We start with a 122-residue nanobody modelled against a phosphoribosyltransferase domain-containing protein from Bacillota. All the structures and binding effects here came from computation, not measurement.

The target's sequence was: MAKRFYELTVAGCARTLPIINLNDTLAIAGFVMLGDVELCEKCAHELAKKIPADTEIIMTAETKGIPLAAELARQIGMPYYITARKSVKAYMEDPIWVEDESITTMGKQRLYLMNTDIERIKGRRVLLLDDVISTGGSMTALRNLAAKAGGHVIGQAAVLAEGDAVRREDIIFLAELPLFAAE

The starting nanobody, numbered sequentially rather than by an antibody scheme, was: EVQLVESGGGLVQPGGSLRLSCAASGFTDSILAMGWFRQAPGQEREFVALIITGSGSTDYEDSAKGRFTISRDNAKNTVYLQMNSLKPEDTGVYFCAAAVRLDNRDDAKEYWGQGTQVTVSS

The two are predicted to dock like this:
């Protein structure tokens, strides 16, 4: 089978992405930021220019958004950022959680925050962050969790908007990522 | 309940035209792509045409290029396949397919219609 590739430029970084069939109909470009120091740094730099200036805390979900959240927080001088977890860990005391309703009909997934996260969110203006935003419902669980912790979500940001997400007026993104027909 | 309902099939002479419709209902998540596959008796189901809902980008199997046009009504979850210059080898059951977001970006679920018969014979 011939490999397909998509050439992406974002934040001045050029990357060659493999196009990967998900099923018989749909393929995606495989965008991987994990481990890419230059891409993470430069994307965070460009996002820092675009996010609301009154942002007080950055919140992401594990795992793919973590390096970006850490680098963005570092660049804008925030000493903390928040990572919602997908399972309860032994060190978590009295976690709060929400159901992630965007998951398969076969199962539900929960996002969790621990007490120290809640204290850092409460009463603060929250920016939600991810590497890619793909649907109109993306980050709904994360938004609900932030609200349950008493935070005020003031924006949603990502490096890339994929598919229909490119038309959302409530998100900040650096570049578009197309969807492809499966081959 | 999620449904894809095809219509517009029929019997047509070589060189003729048909327009297939597929209406999608019951979807709570965004449809990422819609398209058409066909299956002749004793054959595997094969790709015909697909449209990516966000960009409007289209793709066609080689023999359909220049003869078939896929389009979508953005206000409705309805996709169309205009088939011109039909040939006997286009005969088969035409199935509508839709791809829907399952989880995060890395997965999608397919839904299939029941199919509509297209017969091209002289």
């Amino acid at each position: 089978m011939a490999k397909r590739f998509y050439e992406l430029t974002v934040a001045g970084c050029a990357r060659t992405l493999p196009i990967i069939n998900l099923n018989d109909t749909l393929a995606i470009a495989g965008f991987v930021m994990l481990g890419d120091v230059e891409l993470c740094e430069k994307c965070a730099h460009e996002l820092a220019k675009k996010i609301p200036a009154d942002t007080e805390i950055i919140m992401t979900a594990e795992t793919k958004g973590i390096p970006l959240a850490a680098e963005l927080a570092r660049q804008i001088g925030m000493p903390y950022y928040i990572t919602a977890r997908k399972s309860v860990k032994a060190y978590m005391e009295d976690p709060i959680w929400v159901e992630d309703e965007s998951i398969t009909t076969m199962g539900k997934q929960r996002l969790y925050l621990m007490n120290t996260d809640i204290e850092r969110i409460k009463g603060r203006r929250v920016l939600l962050l991810d590497d890619v935003i793909s649907t109109g419902g993306s980050m709904t669980a994360l938004r609900n969790l932030a609200a349950k912790a008493g935070g005020h979500v003031i924006g949603q940001a990502a490096v890339l908007a994929e598919g229909d997400a490119v038309r959302r007026e409530d998100i900040i993104f650096l570049a578009e990522l197309p969807l492809f027909a499966a081959e | 309940e999620v449904q894809l309902v095809e219509s517009g099939g029929g019997l047509v002479q070589p060189g003729g035209s048909l327009r297939l419709s597929c209406a999608a209902s019951g979807f709570t998540d965004s449809i990422l792509a819609m398209g058409w596959f066909r299956q002749a008796p004793g054959q595997e189901r094969e790709f015909v045409a697909l449209i990516i809902t966000g960009s409007g980008s289209t793709d066609y199997e080689d023999s359909a290029k220049g003869r078939f046009t896929i389009s979508r009504d953005n206000a409705k979850n309805t996709v169309y396949l205009q088939m011109n210059s039909l040939k006997p080898e286009d005969t088969g059951v035409y199935f509508c397919a839709a791809a829907v977001r399952l989880d995060n970006r890395d997965d999608a679920k397919e839904y299939w219609g029941q199919g509509t018969q297209v017969t091209v014979s002289s």

The nanobody's CDR1 set L32 against the target's L26 and L179, while CDR2 laid L50 and I52 along target residues 179 to 181. CDR3 supplied charge: R101 and R105 formed salt bridges with the target's E162, D106 paired with its K64, and E110 hydrogen-bonded to its loop at D24 and T25. Each variant was built on, and compared with, the best design so far, which I'll call the template.

The short version for A to V at position 33, in CDR1, was likely much better binding. Alanine had only grazed the target's L26, whereas valine packed against both T25 and L26, probably filling spare room beside that loop. The gain came even though the binder's R105 lost its contacts with target A29 and E162. V33 went into the template.

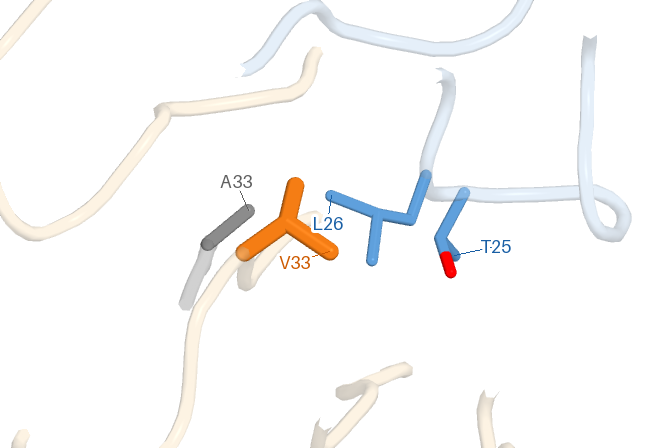
A to V at position 33, with the old side chain in gray, the new one in orange, and target T25 and L26 in blue. Throughout, dashed lines are the polar contacts of just the one model drawn; a bond that most other predictions lack is treated as absent in the text.

The predicted annotation for A to D at position 99, in CDR3, was strongly affinity-reducing. Alanine had sat in light contact with the target's N23, T25 and L26, and with aspartate no reliable binding pose emerged. A carboxylate there may have been shielded from water with no positive partner.

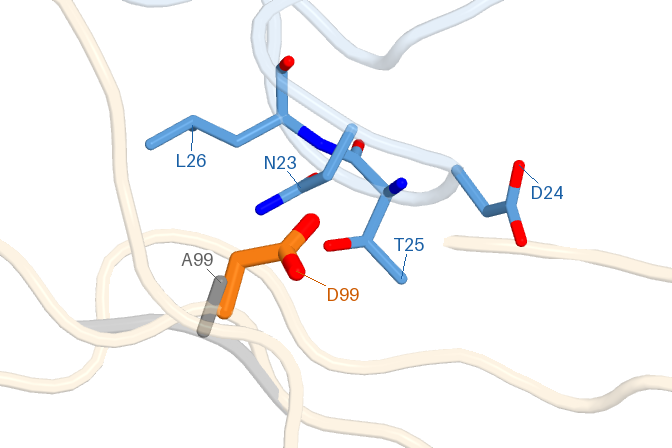
A to D at position 99, overlaid on the template's pose beside target N23, D24, T25 and L26.

In our computational screen, R to Y at position 101 with R to V at position 105 was predicted to weaken binding greatly. In this template, R101 had bonded to the target's S134 and E162, while R105 had paired with its D131 and rested on V132. The variant could not be placed with confidence. Losing the CDR3 salt bridges was a plausible cause, but neither mutation could be blamed alone.

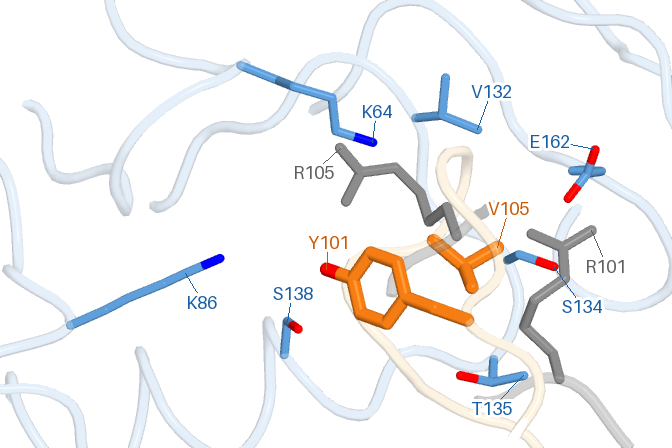
R to Y at position 101 and R to V at position 105, near target K64, V132, S134 and E162.

For S to V at position 30 with L to F at position 102, the short version was likely much worse binding. S30, in CDR1, had just brushed the target's T135, and L102, in CDR3, had leaned on its I103 and T104. A rigid ring may have fitted that loop poorly, but with no dependable pose and both positions changed, the cause stayed open.

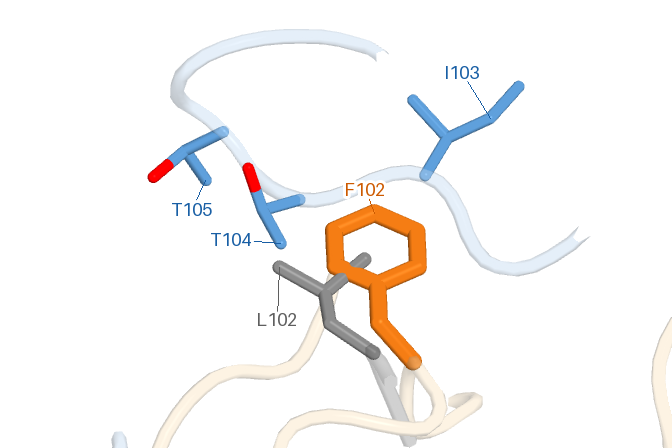
L to F at position 102, beside target I103, T104 and T105.

R to L at position 105, on its own, was annotated as sharply reducing predicted affinity. Arginine had combined packing on the target's V132 with a salt bridge to D131, despite the like charge of target K64 nearby. Leucine could offer only hydrocarbon, and the variant found no convincing pose, suggesting that this site needed arginine's reach or charge.

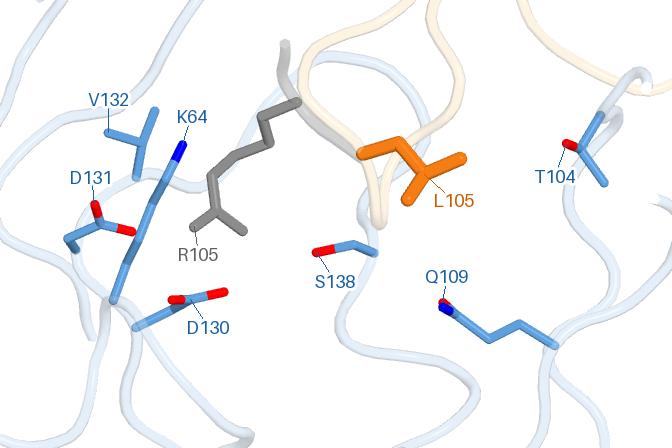
R to L at position 105, overlaid on the template's pose near target K64, D130, D131 and V132.

I to V at position 52 with R to N at position 101 was predicted to weaken binding severely. I52 had lain against the target's L179 and F180, and R101 had reached its S134 and E162. Both replacements were shorter and may have fallen short of those partners, although the pose was too uncertain to tell.

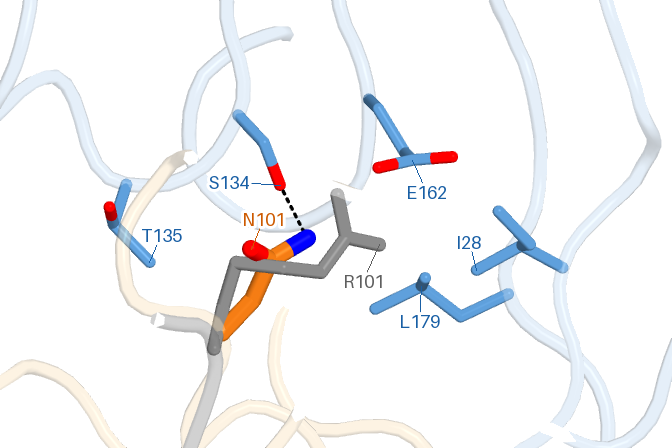
R to N at position 101, near target I28, S134, T135, E162 and L179.

In brief, T to Y at position 28 likely meant far worse binding. This CDR1 threonine had made no consistent contact with the target, yet the tyrosine variant had no trustworthy pose. The contacts did not explain the result.

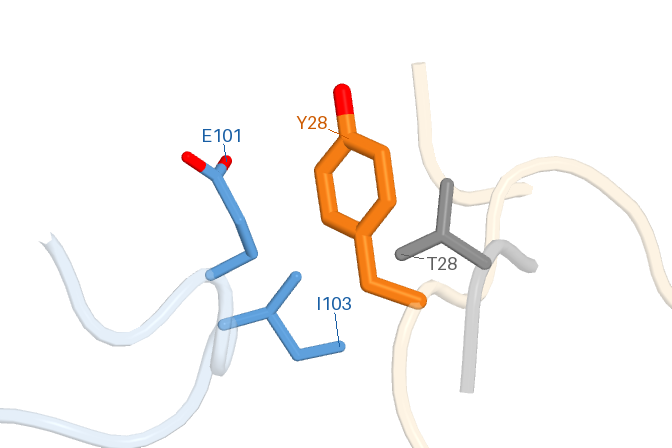
T to Y at position 28, with target E101 and I103.

The computed annotation for R to F at position 101 with D to S at position 107 was affinity-enhancing. Position 101 gave up its polar bonds to the target's S134 and E162 and put a ring against the hydrophobic L26, I28 and L179. Meanwhile, the binder's R105 regained its salt bridge to target E162 and its hydrogen bond to the A29 backbone. Position 107 only skimmed the target's L22 before and after, so the ring was the likelier contributor, though it was not tested alone. Both mutations joined V33 in the template.

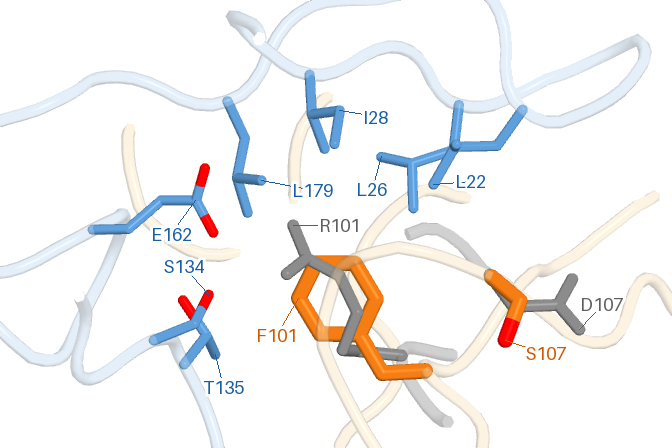
R to F at position 101 and D to S at position 107, among target L22, L26, I28, S134, E162 and L179.

Our screen predicted that A to L at position 99 with L to I at position 102 would weaken binding greatly. Both original residues had made only glancing contacts, A99 with the target's N23, T25 and L26, and L102 with its S102 and T105. No reliable pose remained. Together with the aspartate result, this hinted at little room around position 99, though isoleucine may have contributed.

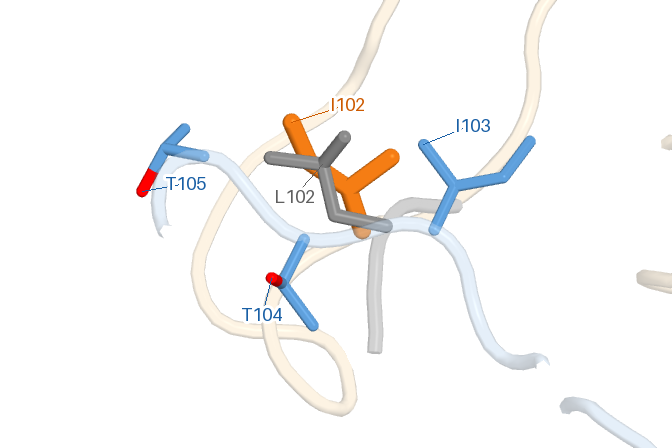
L to I at position 102, beside target I103, T104 and T105.

The short version for V back to A at position 33 was likely worse binding. Packing against the target's T25 and L26 dwindled to a light touch on L26. New contacts elsewhere, including a backbone hydrogen bond between binder D103 and target I103, apparently did not compensate. Valine stayed.

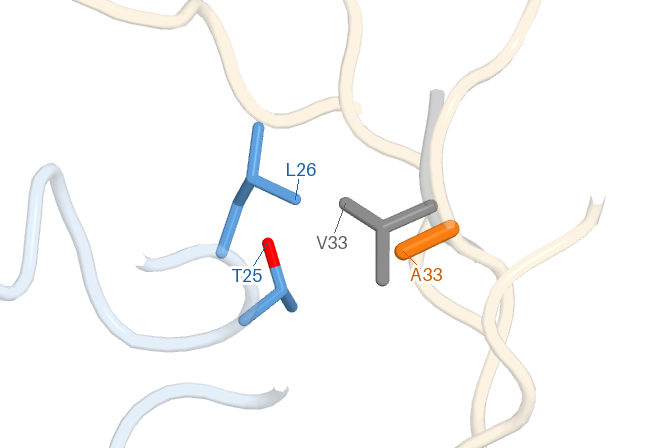
V to A at position 33, beside target T25 and L26.

I to Y at position 52 with R to L at position 105 was classed as strongly affinity-reducing in the modelling. I52 had covered the target's L179, F180 and A181, while R105 had packed on its I28 and V132 and bonded to A29 and E162. The variant could not be positioned reliably. Leucine at 105 had already fared badly alone, so this said little about the tyrosine.

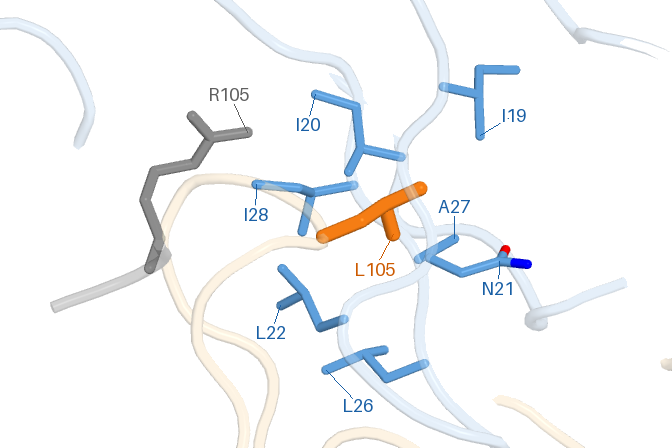
R to L at position 105, overlaid on the template's pose near target L22, L26, A27 and I28.

S to R at position 30 with Y to G at position 111 was predicted to weaken binding. Where serine had hardly met the target's T135, arginine hydrogen-bonded to the backbone of its E101. Position 111, in CDR3, had no lasting target contact in either form. Glycine might have loosened that loop, but the contacts themselves did not account for the decline.

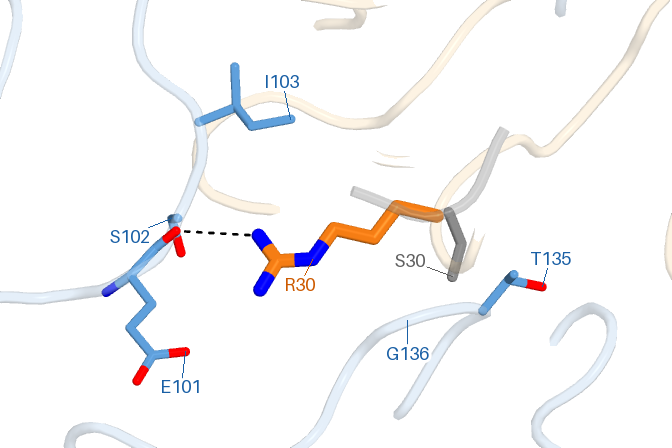
S to R at position 30, near target E101, S102, I103 and T135.

For V to L at position 33, the likely result was much worse binding. Leucine packed on the target's T25 and L26 as valine had, but the binder's framework residue F37 lost contact with target D24, and CDR3 gained contacts with target I103 and T104. The longer side chain may have nudged the nanobody out of its seat. Alanine seemed too small here and leucine too large.

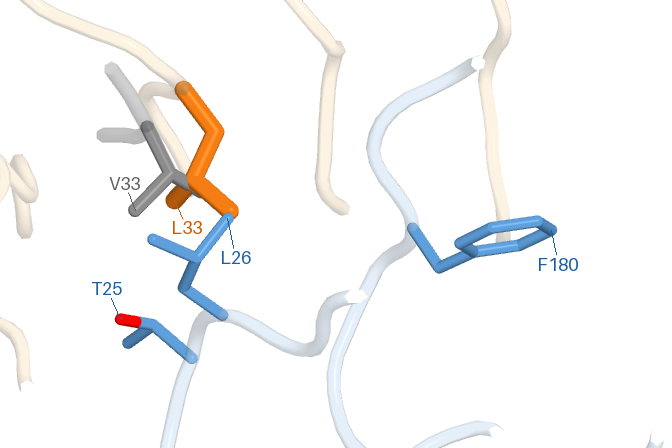
V to L at position 33, beside target T25, L26 and F180.

The predicted annotation for G to N at position 54, in CDR2, was affinity-neutral. Asparagine kept glycine's backbone hydrogen bond to the target's R167, packed against its G163 and D164, and hydrogen-bonded to the G163 backbone. The cost of taking an amide out of water may have cancelled those gains. The template was unchanged.

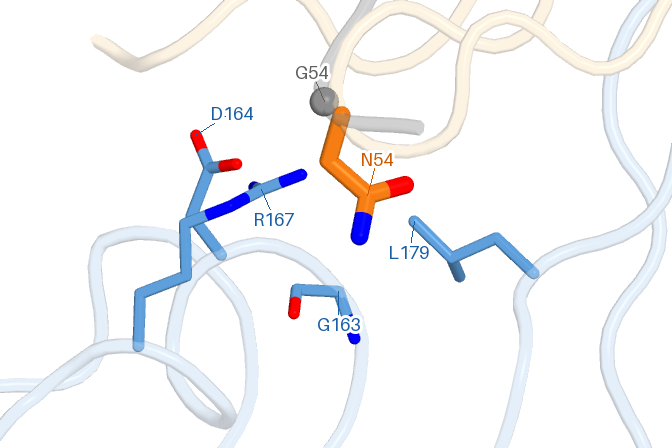
G to N at position 54, near target G163, D164 and R167.

In our screen, G to S at position 54 was predicted to strengthen binding. Serine also kept the backbone bond to the target's R167 and added packing on G163 and D164, although the binder's F101 lost its packing on target L179. Perhaps the smaller side chain filled the space at less cost than asparagine, since the contacts alone did not explain its advantage. S54 was carried forward.

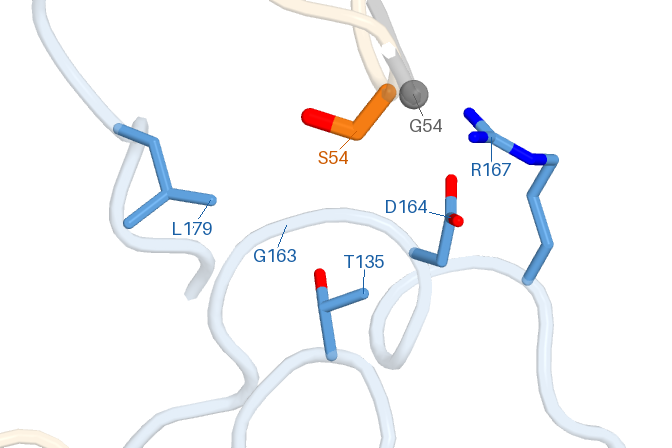
G to S at position 54, near target G163, D164, R167 and L179.

The short version for D to N at position 106, in CDR3, was likely no change in binding. The salt bridge to the target's K64 gave way to faint contacts with K64 and L22, while the binder's D103 gained packing on target T104. That charge pair may have added little overall, as often happens when water competes for both partners. The template kept aspartate.

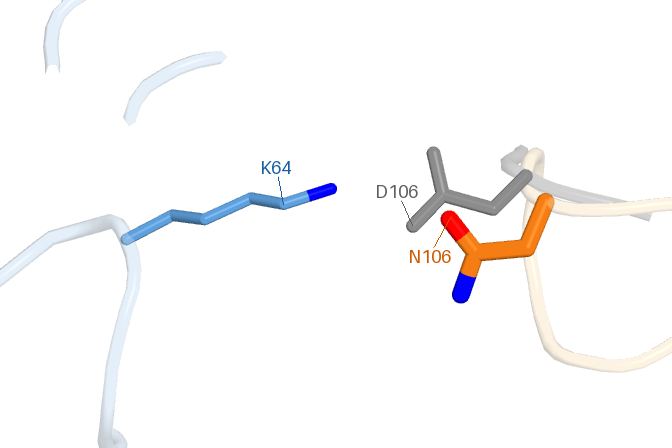
D to N at position 106, beside target K64.

F to I at position 101 with S to Y at position 107 was annotated as reducing predicted affinity. Phenylalanine had rested on the target's L26 and I28, whereas isoleucine held no steady contact. Position 107 merely traded a light touch on target L22 for one on T105. Losing the ring's reach was the simplest reading, although the mutations were not separated.

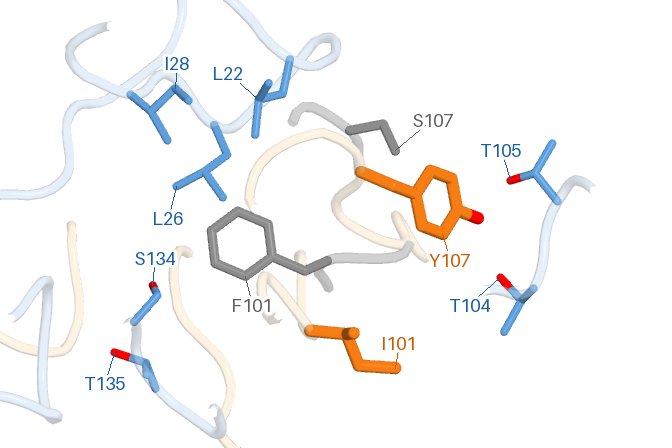
F to I at position 101 and S to Y at position 107, among target L22, L26, I28 and T105.

L to M at position 32 with D to Q at position 106 was predicted to leave binding about the same. Methionine kept leucine's packing on the target's L26 and T135 but lost L179, which the binder's F101 picked up. Glutamine gave up the salt bridge and only brushed target K64 and L22, again suggesting that the charge was dispensable. Neither mutation was retained.

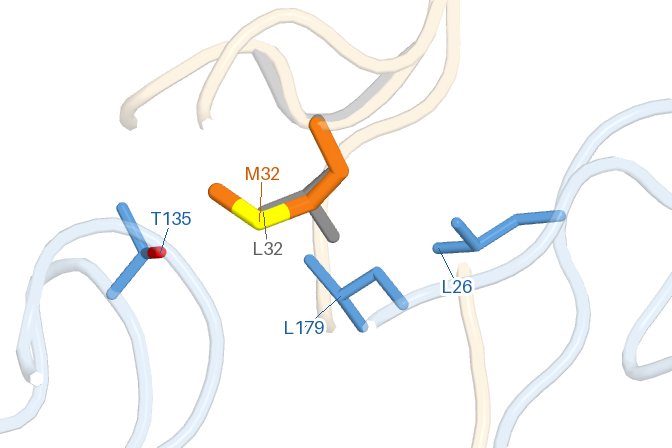
L to M at position 32, beside target L26, T135 and L179.

The best design overall carried A to V at position 33, G to S at position 54, R to F at position 101 and D to S at position 107. It had a confidently modelled interface and was predicted to bind far better than the start.

Its sequence was: EVQLVESGGGLVQPGGSLRLSCAASGFTDSILVMGWFRQAPGQEREFVALIITSSGSTDYEDSAKGRFTISRDNAKNTVYLQMNSLKPEDTGVYFCAAAVFLDNRDSAKEYWGQGTQVTVSS

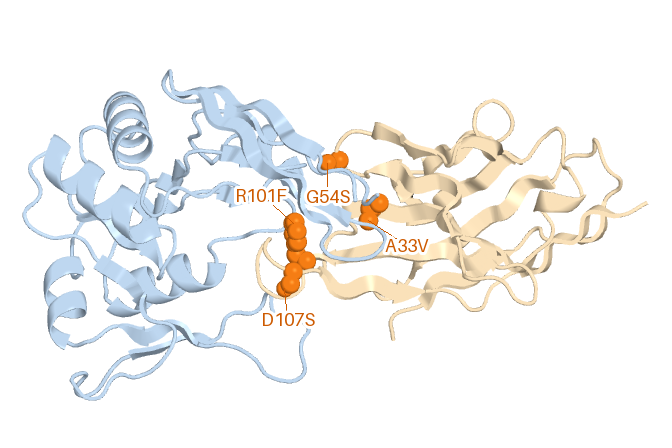
The whole final complex, with the target in pale blue, the binder in pale orange, and side chains that differ from the start as orange spheres.

So what did this target want from a binder? The predictions favored closely fitted hydrophobic cover over its T25, L26 and I28 and its stretch from L179 to A181. On the nanobody, that meant valine at 33, in preference to alanine or leucine, and probably phenylalanine at 101, supported by L32, F37, L50 and I52. Around that core they favored arginine at 105, able both to pack and to reach an acidic partner, and a small serine at 54 against the target's G163 and D164. The binder's E110 hydrogen-bonded to target D24 and T25, but was never varied.

The predictions tolerated neutral amides at binder position 106 and, in a paired variant, methionine at 32. They argued against an aliphatic replacement at 105, aspartate and probably bulk at 99, and, for unexplained reasons, tyrosine at 28. Mutations at 30, 52, 102 and 111 fared poorly but came only in combination, so those warnings were less certain. Overall, the predictions favored side chains of a suitable size for each site, and extra contacts alone were no guarantee of improvement.